Researcher: The target is the HTH-type transcriptional regulator SarZ from Lebetimonas.
Target sequence: MNLDIESFISLKLSNTLNTMRKVFNKAILEYDISSEQYIVLKLINEKKLTPTKIADILNKDKAAITRFINALEHKKLIKKENFIDKRSYKIVITEKGKTVLKDIDNIVLKFRKKIEKNISKEKIECLFEVLAKIEKIMKD
Starting antibody, heavy chain (HC) and light chain (LC): VH: EVQLQQSGPELVKPGASVKMSCKASGYNFTKYEMHWVKQKPGQGLEWIGYIFPGDGDTKYNEKFKGKATLTSDKSSSTAYMELSSLTSEDSAVYYCAREPSLAYWGQGTLVTVSA VL: DIVMTQSPATLSVTPGDRVSLSCRASQSVVDELHWYRQKSHESPRLLIKYASMLQSGIPSRFSGSGSGSDFTLSINSVEPEDVGVYYCQNDEGGVLTFGSGTKLEIK

Predicted complex (target, then binder):
Amino acid sequence: MNLDIESFISLKLSNTLNTMRKVFNKAILEYDISSEQYIVLKLINEKKLTPTKIADILNKDKAAITRFINALEHKKLIKKENFIDKRSYKIVITEKGKTVLKDIDNIVLKFRKKIEKNISKEKIECLFEVLAKIEKIMKD
Amino acid sequence: EVQLQQSGPELVKPGASVKMSCKASGYNFTKYEMHWVKQKPGQGLEWIGYIFPGDGDTKYNEKFKGKATLTSDKSSSTAYMELSSLTSEDSAVYYCAREPSLAYWGQGTLVTVSA
Amino acid sequence: DIVMTQSPATLSVTPGDRVSLSCRASQSVVDELHWYRQKSHESPRLLIKYASMLQSGIPSRFSGSGSGSDFTLSINSVEPEDVGVYYCQNDEGGVLTFGSGTKLEIK
Repeated sequence: MNLDIESFISLKLSNTLNTMRKVFNKAILEYDISSEQYIVLKLINEKKLTPTKIADILNKDKAAITRFINALEHKKLIKKENFIDKRSYKIVITEKGKTVLKDIDNIVLKFRKKIEKNISKEKIECLFEVLAKIEKIMKD
Repeated sequence: EVQLQQSGPELVKPGASVKMSCKASGYNFTKYEMHWVKQKPGQGLEWIGYIFPGDGDTKYNEKFKGKATLTSDKSSSTAYMELSSLTSEDSAVYYCAREPSLAYWGQGTLVTVSA
Repeated sequence: DIVMTQSPATLSVTPGDRVSLSCRASQSVVDELHWYRQKSHESPRLLIKYASMLQSGIPSRFSGSGSGSDFTLSINSVEPEDVGVYYCQNDEGGVLTFGSGTKLEIK
């Protein structure tokens, strides 16, 4: 059995992901935000999550998420609202943040539609199923 | 087209003050922080501070508090930096640069402090 | 305070070489890491923002990678015009910290 590098699943996934990121990064270049900051902003808006929950979802430590939150706050995309006891706070997206999120969501939807126009729904569903199985196998 | 045009070189004596300018064009001056950066000859970049022209908010590197004063004039779209009590350690090129990610830089103002 | 450590201090290369420049933060900066090149007698020029986002007008031979505290700027085939000093820079809530720089020169 030959281990041809062109048969490596991990290399194909990495190359695909890198290509998608490069195109996406170019498309959002005019917004003062990284793709990962966009994901954090989206989580804040849609799920009303605490910093601890965001850290769990993204598999990052809480200090890293706090730095993301501080960056987004400095850019005025979110704000912190203190409760009466002042030992806790709630993170709320701003109107500027909603506008940025909406604009970038539209870019994501455009890319998704381009993929769906050229690849059948059945193949995309099969891809998701295969990726989920690979992930489970590697955890065992 | 975003442009940052800085004032010309300054030759000054120790103990004096100097005020330099950074005239912005091609964007809404009140919407972005203007940062200032020091570079001594043959050395690296050192952040001084910023001003947000929209409300005049400033933040300084602790090292430059009392040395540098940042102001701006909305009507002329110009940011200013004044350096006080000049010494030979203040001889450098000073840049203005606009956020985000300091994508736009002025050409630099050379300050030479000489007895 | 965040300290940005760049290595090597000087890198001498032959045109066509692939080179990598290192930037290490004293604590995690996540992705608030930007790269500049300064040619002799010129203002710094932004190359890469947010660790890996290539700035418009910058040649594709430049790329950035890393997150957290360890970052790399790569040039996959150095050209003579790439000589200069390369700086990494962190932005923490509007407070900027520059690395010490890596001088790239042609031998």
Every structure and binding outcome discussed here is computed, and none has been tested in the laboratory.

Researcher: Start with LC G to W at position 93, counting straight along the chain. G93 sits in CDR-L3, and its backbone hydrogen-bonds to the target's H74. Is predicted binding tighter or looser after the mutation?

Modeller: Looser, by a plain margin, so the parent sequence stays as it is. The model gives W93 no reliable placement, so its contacts are unknown. Perhaps such a large side chain has no room where glycine sat.

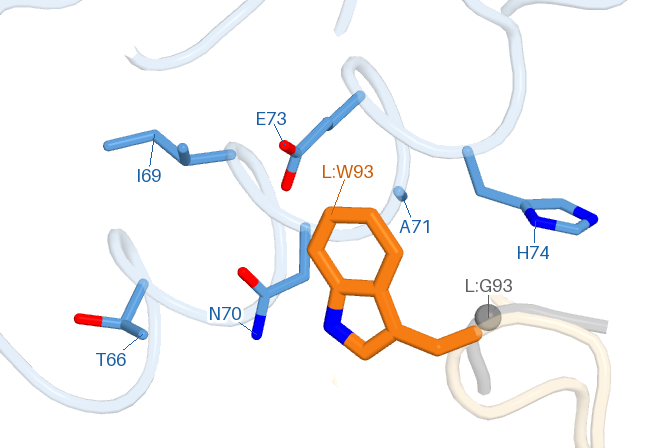
LC G93W laid onto the parent's pose, with the old side chain in gray, the new one in orange and target residues including N70, E73 and H74 in blue. Dashes in these pictures mark polar contacts in a single prediction; the text follows the consensus of the predictions, so the two can differ.

Researcher: Same position, but LC G to A at 93. If the parent sequence acquires this mutation, which way does predicted binding move?

Modeller: Upward, plainly, and this variant becomes the parent sequence. A93 keeps the backbone hydrogen bond to the target's H74 and adds packing against N70 and H74. HC F52 also gains packing on the target's K76, while LC D31 loses its packing on F68. The likely reason is that a methyl group adds contact without much bulk.

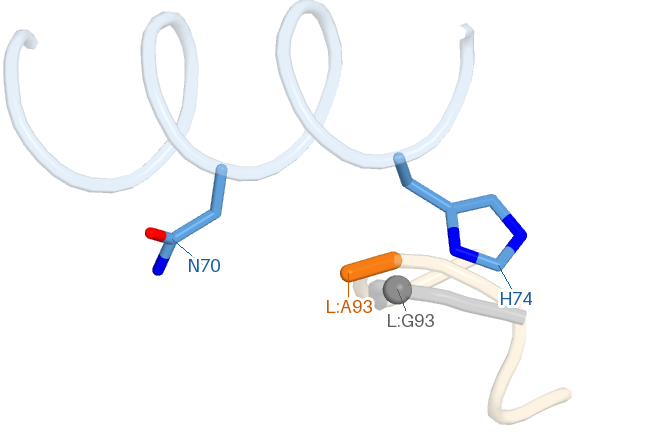
LC G93A beside the target's N70 and H74.

Researcher: Now two together: LC M to L at 53 and LC A to Q at 93. M53, in CDR-L2, packs on the target's N25, I28 and L29; A93 has the contacts you just described. How does the pair change predicted engagement?

Modeller: It weakens it greatly, and the parent sequence stands. Neither new side chain is placed reliably, so the contacts don't explain the drop. Q93 is bulkier than alanine, which may matter, but the pair can't be separated.

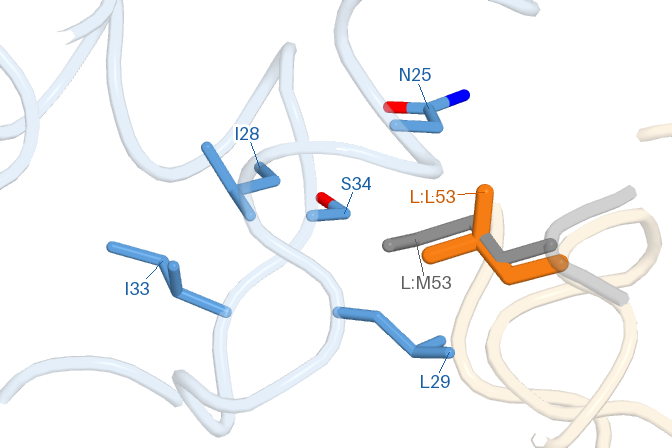
LC M53L beside target residues including N25, I28 and L29.

Researcher: Next, LC S to D at 28 with LC Y to K at 50. S28, in CDR-L1, only grazes the target's R67. Y50, in CDR-L2, hydrogen-bonds to D32 and K75 and packs on D32, I33 and S34. True or false: this variant is predicted to bind less well than the parent sequence?

Modeller: True; it is plainly worse, and it is dropped. Neither replacement has a dependable pose. Lysine lacks tyrosine's ring and hydroxyl, a likely cost at position 50, though S28D may contribute too.

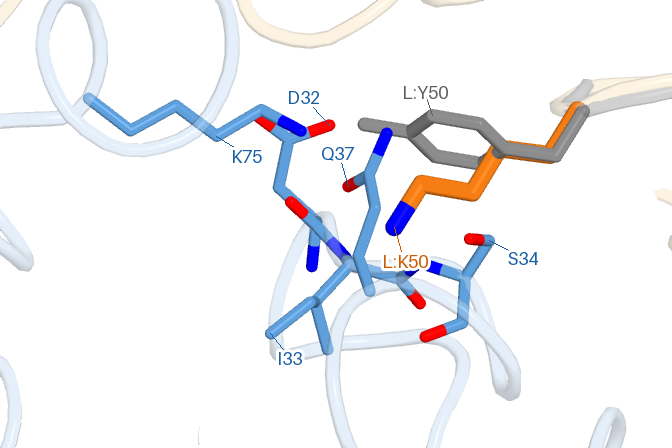
LC Y50K laid onto the parent's pose, near the target's D32, I33, S34 and K75.

Researcher: Three at once: HC S to F at 101, LC S to I at 28 and LC G to Y at 94. Each old residue makes only slight contact: S101, in CDR-H3, with the target's D32; S28 with R67; G94, in CDR-L3, with H74. What does this do to predicted affinity?

Modeller: It lowers it by a large margin, so the parent sequence is unchanged. None of the three new side chains is confidently positioned. All are much bulkier than what they replace, so crowding is a fair guess, but not one that can be pinned on any single mutation.

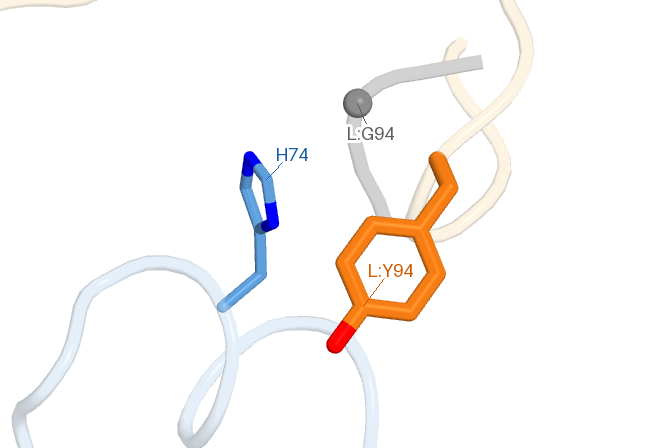
LC G94Y laid onto the parent's pose, near the target's H74.

Researcher: Two in the heavy chain: E to Y at 33 and E to A at 99. E33, in CDR-H1, hydrogen-bonds to the target's H74 and packs on it. E99, in CDR-H3, lies close to D32, which carries the same negative charge. Tighter or looser, by prediction?

Modeller: Much tighter, and this is the new parent sequence. Y33 still packs on the target's H74 and hydrogen-bonds to its side chain, its backbone and K76. A99 has no steady target contact. In the light chain, Q27 gains a hydrogen bond to R67 and D31 packs on F68. Relief of the repulsion at D32 may help, as may the new tyrosine; the two aren't tested apart.

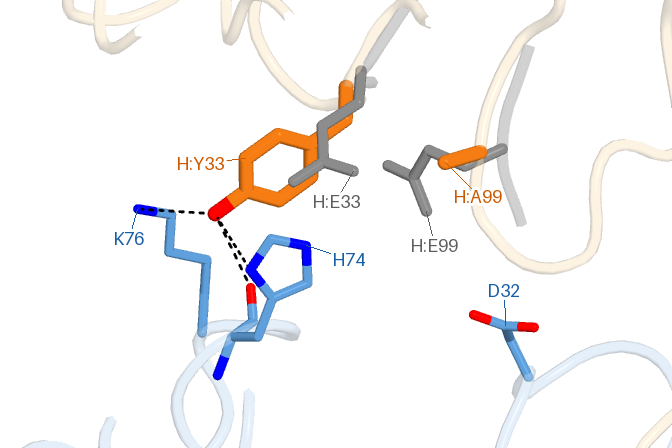
HC E33Y and HC E99A beside the target's D32, H74 and K76.

Researcher: Suppose the parent sequence takes HC Y to L at 33 and LC S to K at 28. Y33 has the contacts just listed, and the backbone of S28 now hydrogen-bonds to the target's R67. Which direction does predicted binding go?

Modeller: Downward, a long way, so neither mutation is kept. L33 still packs on the target's H74 but makes no hydrogen bonds. K28 only brushes D61 and R67. LC Q27 loses its bond to R67 and A93 its packing on N70, while the backbone of G94 gains a bond to H74. Leucine's lack of a polar, aromatic side chain probably hurts, though K28 may share the blame.

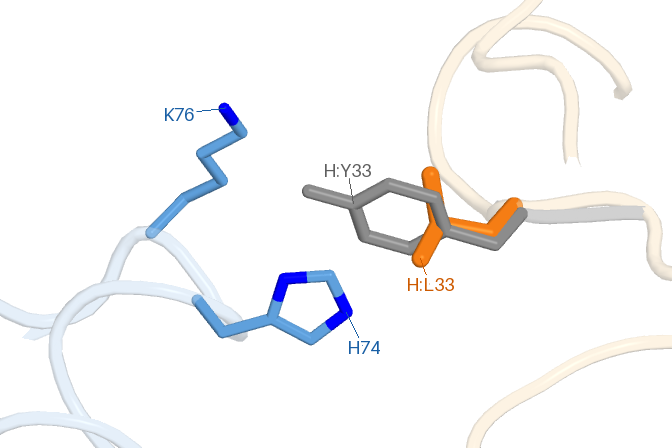
HC Y33L beside the target's H74 and K76.

Researcher: Then HC Y to H at 33, with LC V to L at 30. V30, in CDR-L1, packs on the target's A64, R67 and F68. How does this pair change predicted engagement?

Modeller: It leaves it about the same, so the parent sequence is retained. H33 packs on the target's H74 without the hydrogen bonds, and L30 touches the same three residues as valine. LC Q27 loses its bond to R67, and D31 its bond to Q37. The lost bonds would suggest a decline that isn't predicted; perhaps keeping an aromatic ring at 33 compensates.

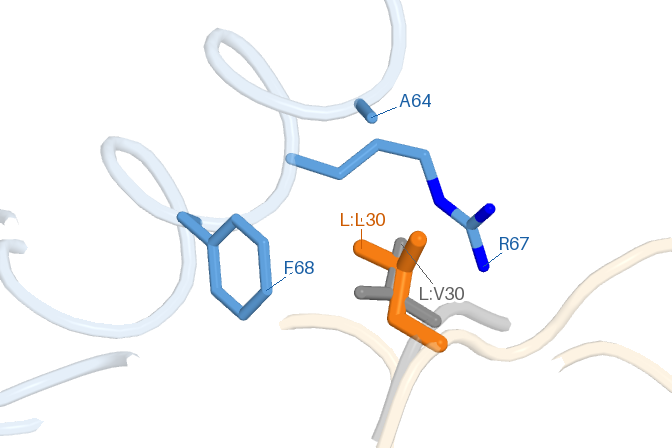
LC V30L beside the target's A64, R67 and F68.

Researcher: A single mutation: LC G to L at 94. G94 makes only light contact with the target's H74. True or false: the variant is predicted to bind less well than the parent sequence?

Modeller: True, and by a large margin; the glycine stays. L94 has no trustworthy pose. The likeliest reading is that this spot has little space for a side chain.

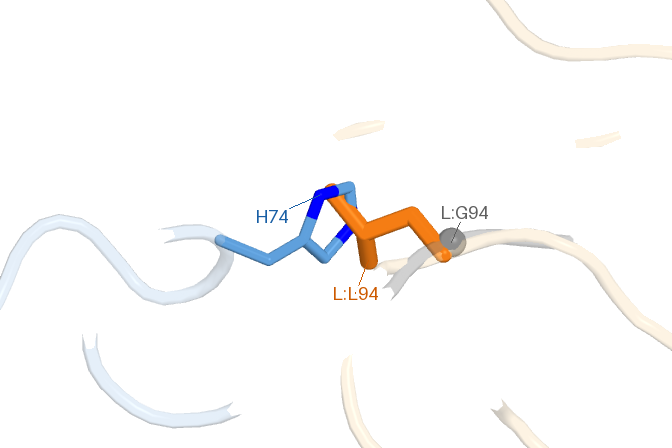
LC G94L laid onto the parent's pose, near the target's H74.

Researcher: Three more: HC P to G at 100, LC Q to M at 55 and LC E to D at 92. P100, in CDR-H3, packs on the target's D32; Q55, in CDR-L2, grazes L29; E92, in CDR-L3, forms a salt bridge with R67. What happens to predicted affinity?

Modeller: It rises plainly, and all three mutations enter the parent sequence. Yet contacts shrink: G100 barely meets the target's D32, M55 still only grazes L29, and D92 loses the salt bridge. LC Y50 also drops its bond to the backbone of D32. The contacts don't explain the gain, and no one mutation can claim it.

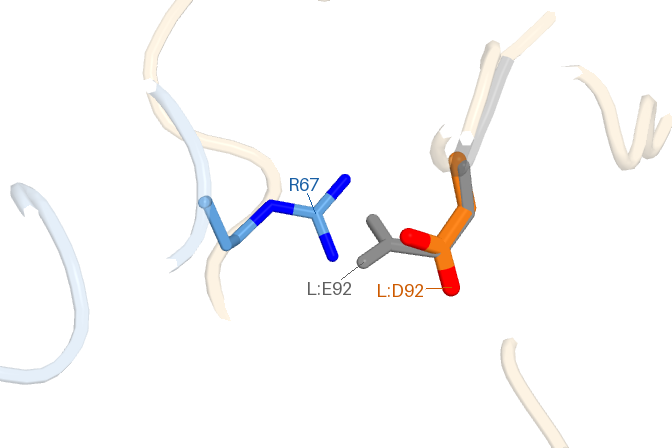
LC E92D beside the target's R67.

Researcher: Back to LC position 50, Y to W. Y50 hydrogen-bonds to the target's D32 and K75 and packs on D32, I33 and S34. Tighter or looser, by prediction?

Modeller: Looser, plainly, so tyrosine remains. W50 keeps the packing and adds N25, but loses both hydrogen bonds. Nearby, LC K49 trades its bond to the backbone of L29 for a salt bridge with D32, and M53 shifts from I28 to K26. The missing tyrosine hydroxyl is the probable cause.

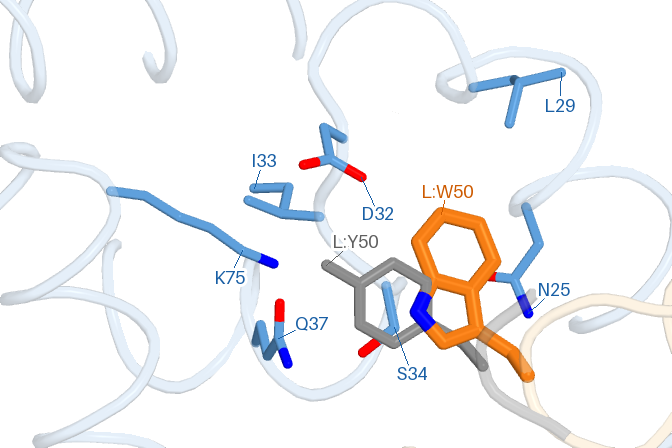
LC Y50W beside target residues including N25, D32, I33, S34 and K75.

Researcher: Say the parent sequence acquires HC F to D at 52, LC S to N at 52 and LC L to I at 96. HC F52, in CDR-H2, packs on the target's K76; LC S52, in CDR-L2, skims N25; L96, in CDR-L3, has no steady contact. Where does predicted binding go?

Modeller: Probably nowhere, so the parent sequence holds. D52 forms a salt bridge with the target's K76, N52 hydrogen-bonds to N25, and I96 still touches nothing steadily. The salt bridge may simply replace what the phenylalanine's packing provided.

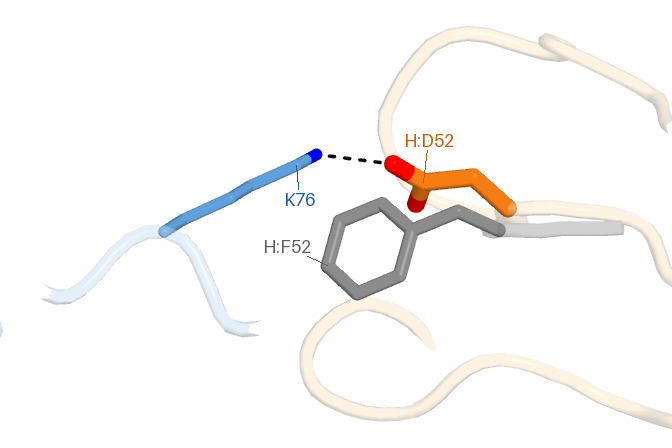
HC F52D beside the target's K76.

Researcher: HC F to D at 52 again, now with LC L to E at 54. L54, in CDR-L2, lightly touches the target's L29. How does predicted engagement change?

Modeller: It hardly does, and the parent sequence carries on. D52 again makes the salt bridge with K76, and E54 touches L29 as lightly as leucine did. The same exchange of packing for charge at HC 52 is a reasonable explanation.

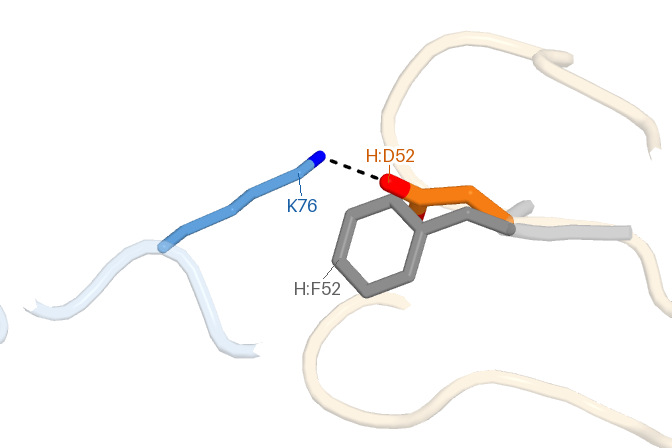
HC F52D, from the variant that also carries LC L54E, beside the target's K76.

Researcher: Next, HC Y to I at 33, HC F to W at 52 and LC S to P at 56. Y33 packs on the target's H74 and hydrogen-bonds to its backbone, F52 packs on K76, and S56, in CDR-L2, brushes L29. True or false: predicted binding falls below the parent sequence's?

Modeller: True, and far below, so none is adopted. I33 only packs on the target's H74, W52 packs on K75 and K76, and P56 packs on L29. The backbone of LC G94 gains a bond to H74. Added packing doesn't rescue the variant; losing the polar ring at 33 is a plausible cause, but not an isolated one.

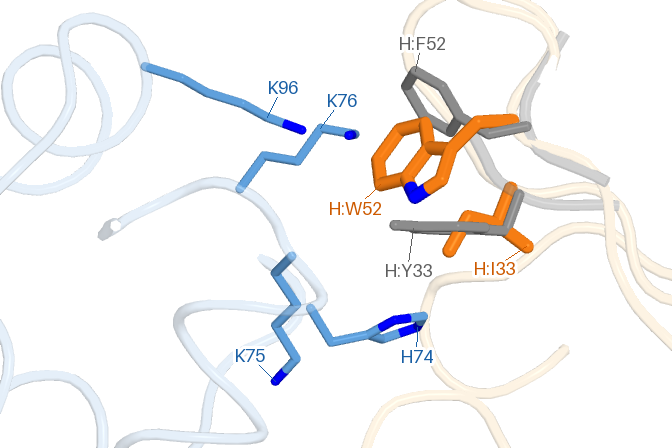
HC Y33I and HC F52W beside the target's H74, K75, K76 and K96.

Researcher: Last, HC S to Y at 101. The backbone of S101 hydrogen-bonds to the target's D32. What does the mutation do to predicted affinity?

Modeller: It lowers it plainly, so serine stays. Y101 packs on the target's Y31 and D32, but the backbone bond is gone. That loss probably outweighs the extra packing.

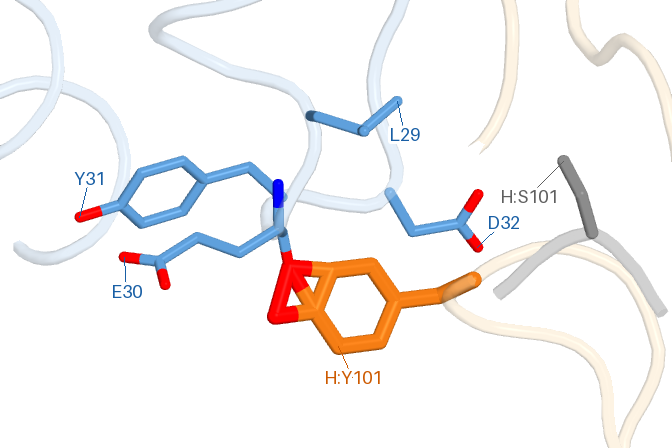
HC S101Y beside the target's L29, E30, Y31 and D32.

Researcher: Which sequence is the overall best?

Modeller: The parent sequence as it now stands, predicted to bind far better than the start. It carries HC E33Y, E99A and P100G, and LC G93A, Q55M and E92D.
Final sequence: VH: EVQLQQSGPELVKPGASVKMSCKASGYNFTKYYMHWVKQKPGQGLEWIGYIFPGDGDTKYNEKFKGKATLTSDKSSSTAYMELSSLTSEDSAVYYCARAGSLAYWGQGTLVTVSA VL: DIVMTQSPATLSVTPGDRVSLSCRASQSVVDELHWYRQKSHESPRLLIKYASMLMSGIPSRFSGSGSGSDFTLSINSVEPEDVGVYYCQNDDAGVLTFGSGTKLEIK

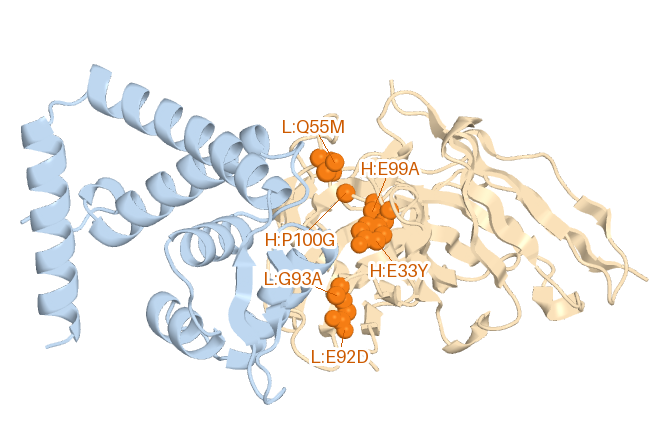
The whole final complex, target in pale blue and binder in pale orange, with side chains that differ from the start as orange spheres.

Researcher: So what does this target want from a binder?

Modeller: The predictions favor a polar aromatic residue at HC 33, against the target's H74. Tyrosine and histidine fare alike, while leucine and isoleucine appear only in much weaker variants, always with other mutations. LC 50 favors tyrosine, which packs on D32, I33 and S34 and bonds to D32 and K75; tryptophan alone costs binding.

LC 93 favors alanine: small enough to fit, with a little more contact than glycine. LC 94 should stay glycine, since leucine alone is very costly. HC 101 favors serine, whose backbone reaches D32.

At HC 52, phenylalanine and aspartate both seem to suit K76. An acid at HC 99, near the target's D32, looks worth avoiding, though its removal is tested only alongside E33Y. LC V30, D31, E32 and M53 also hold much of the modelled interface, with E32 pairing with K75, but no mutation there is tested alone. The case for HC G100, LC M55 and LC D92 rests on the three together.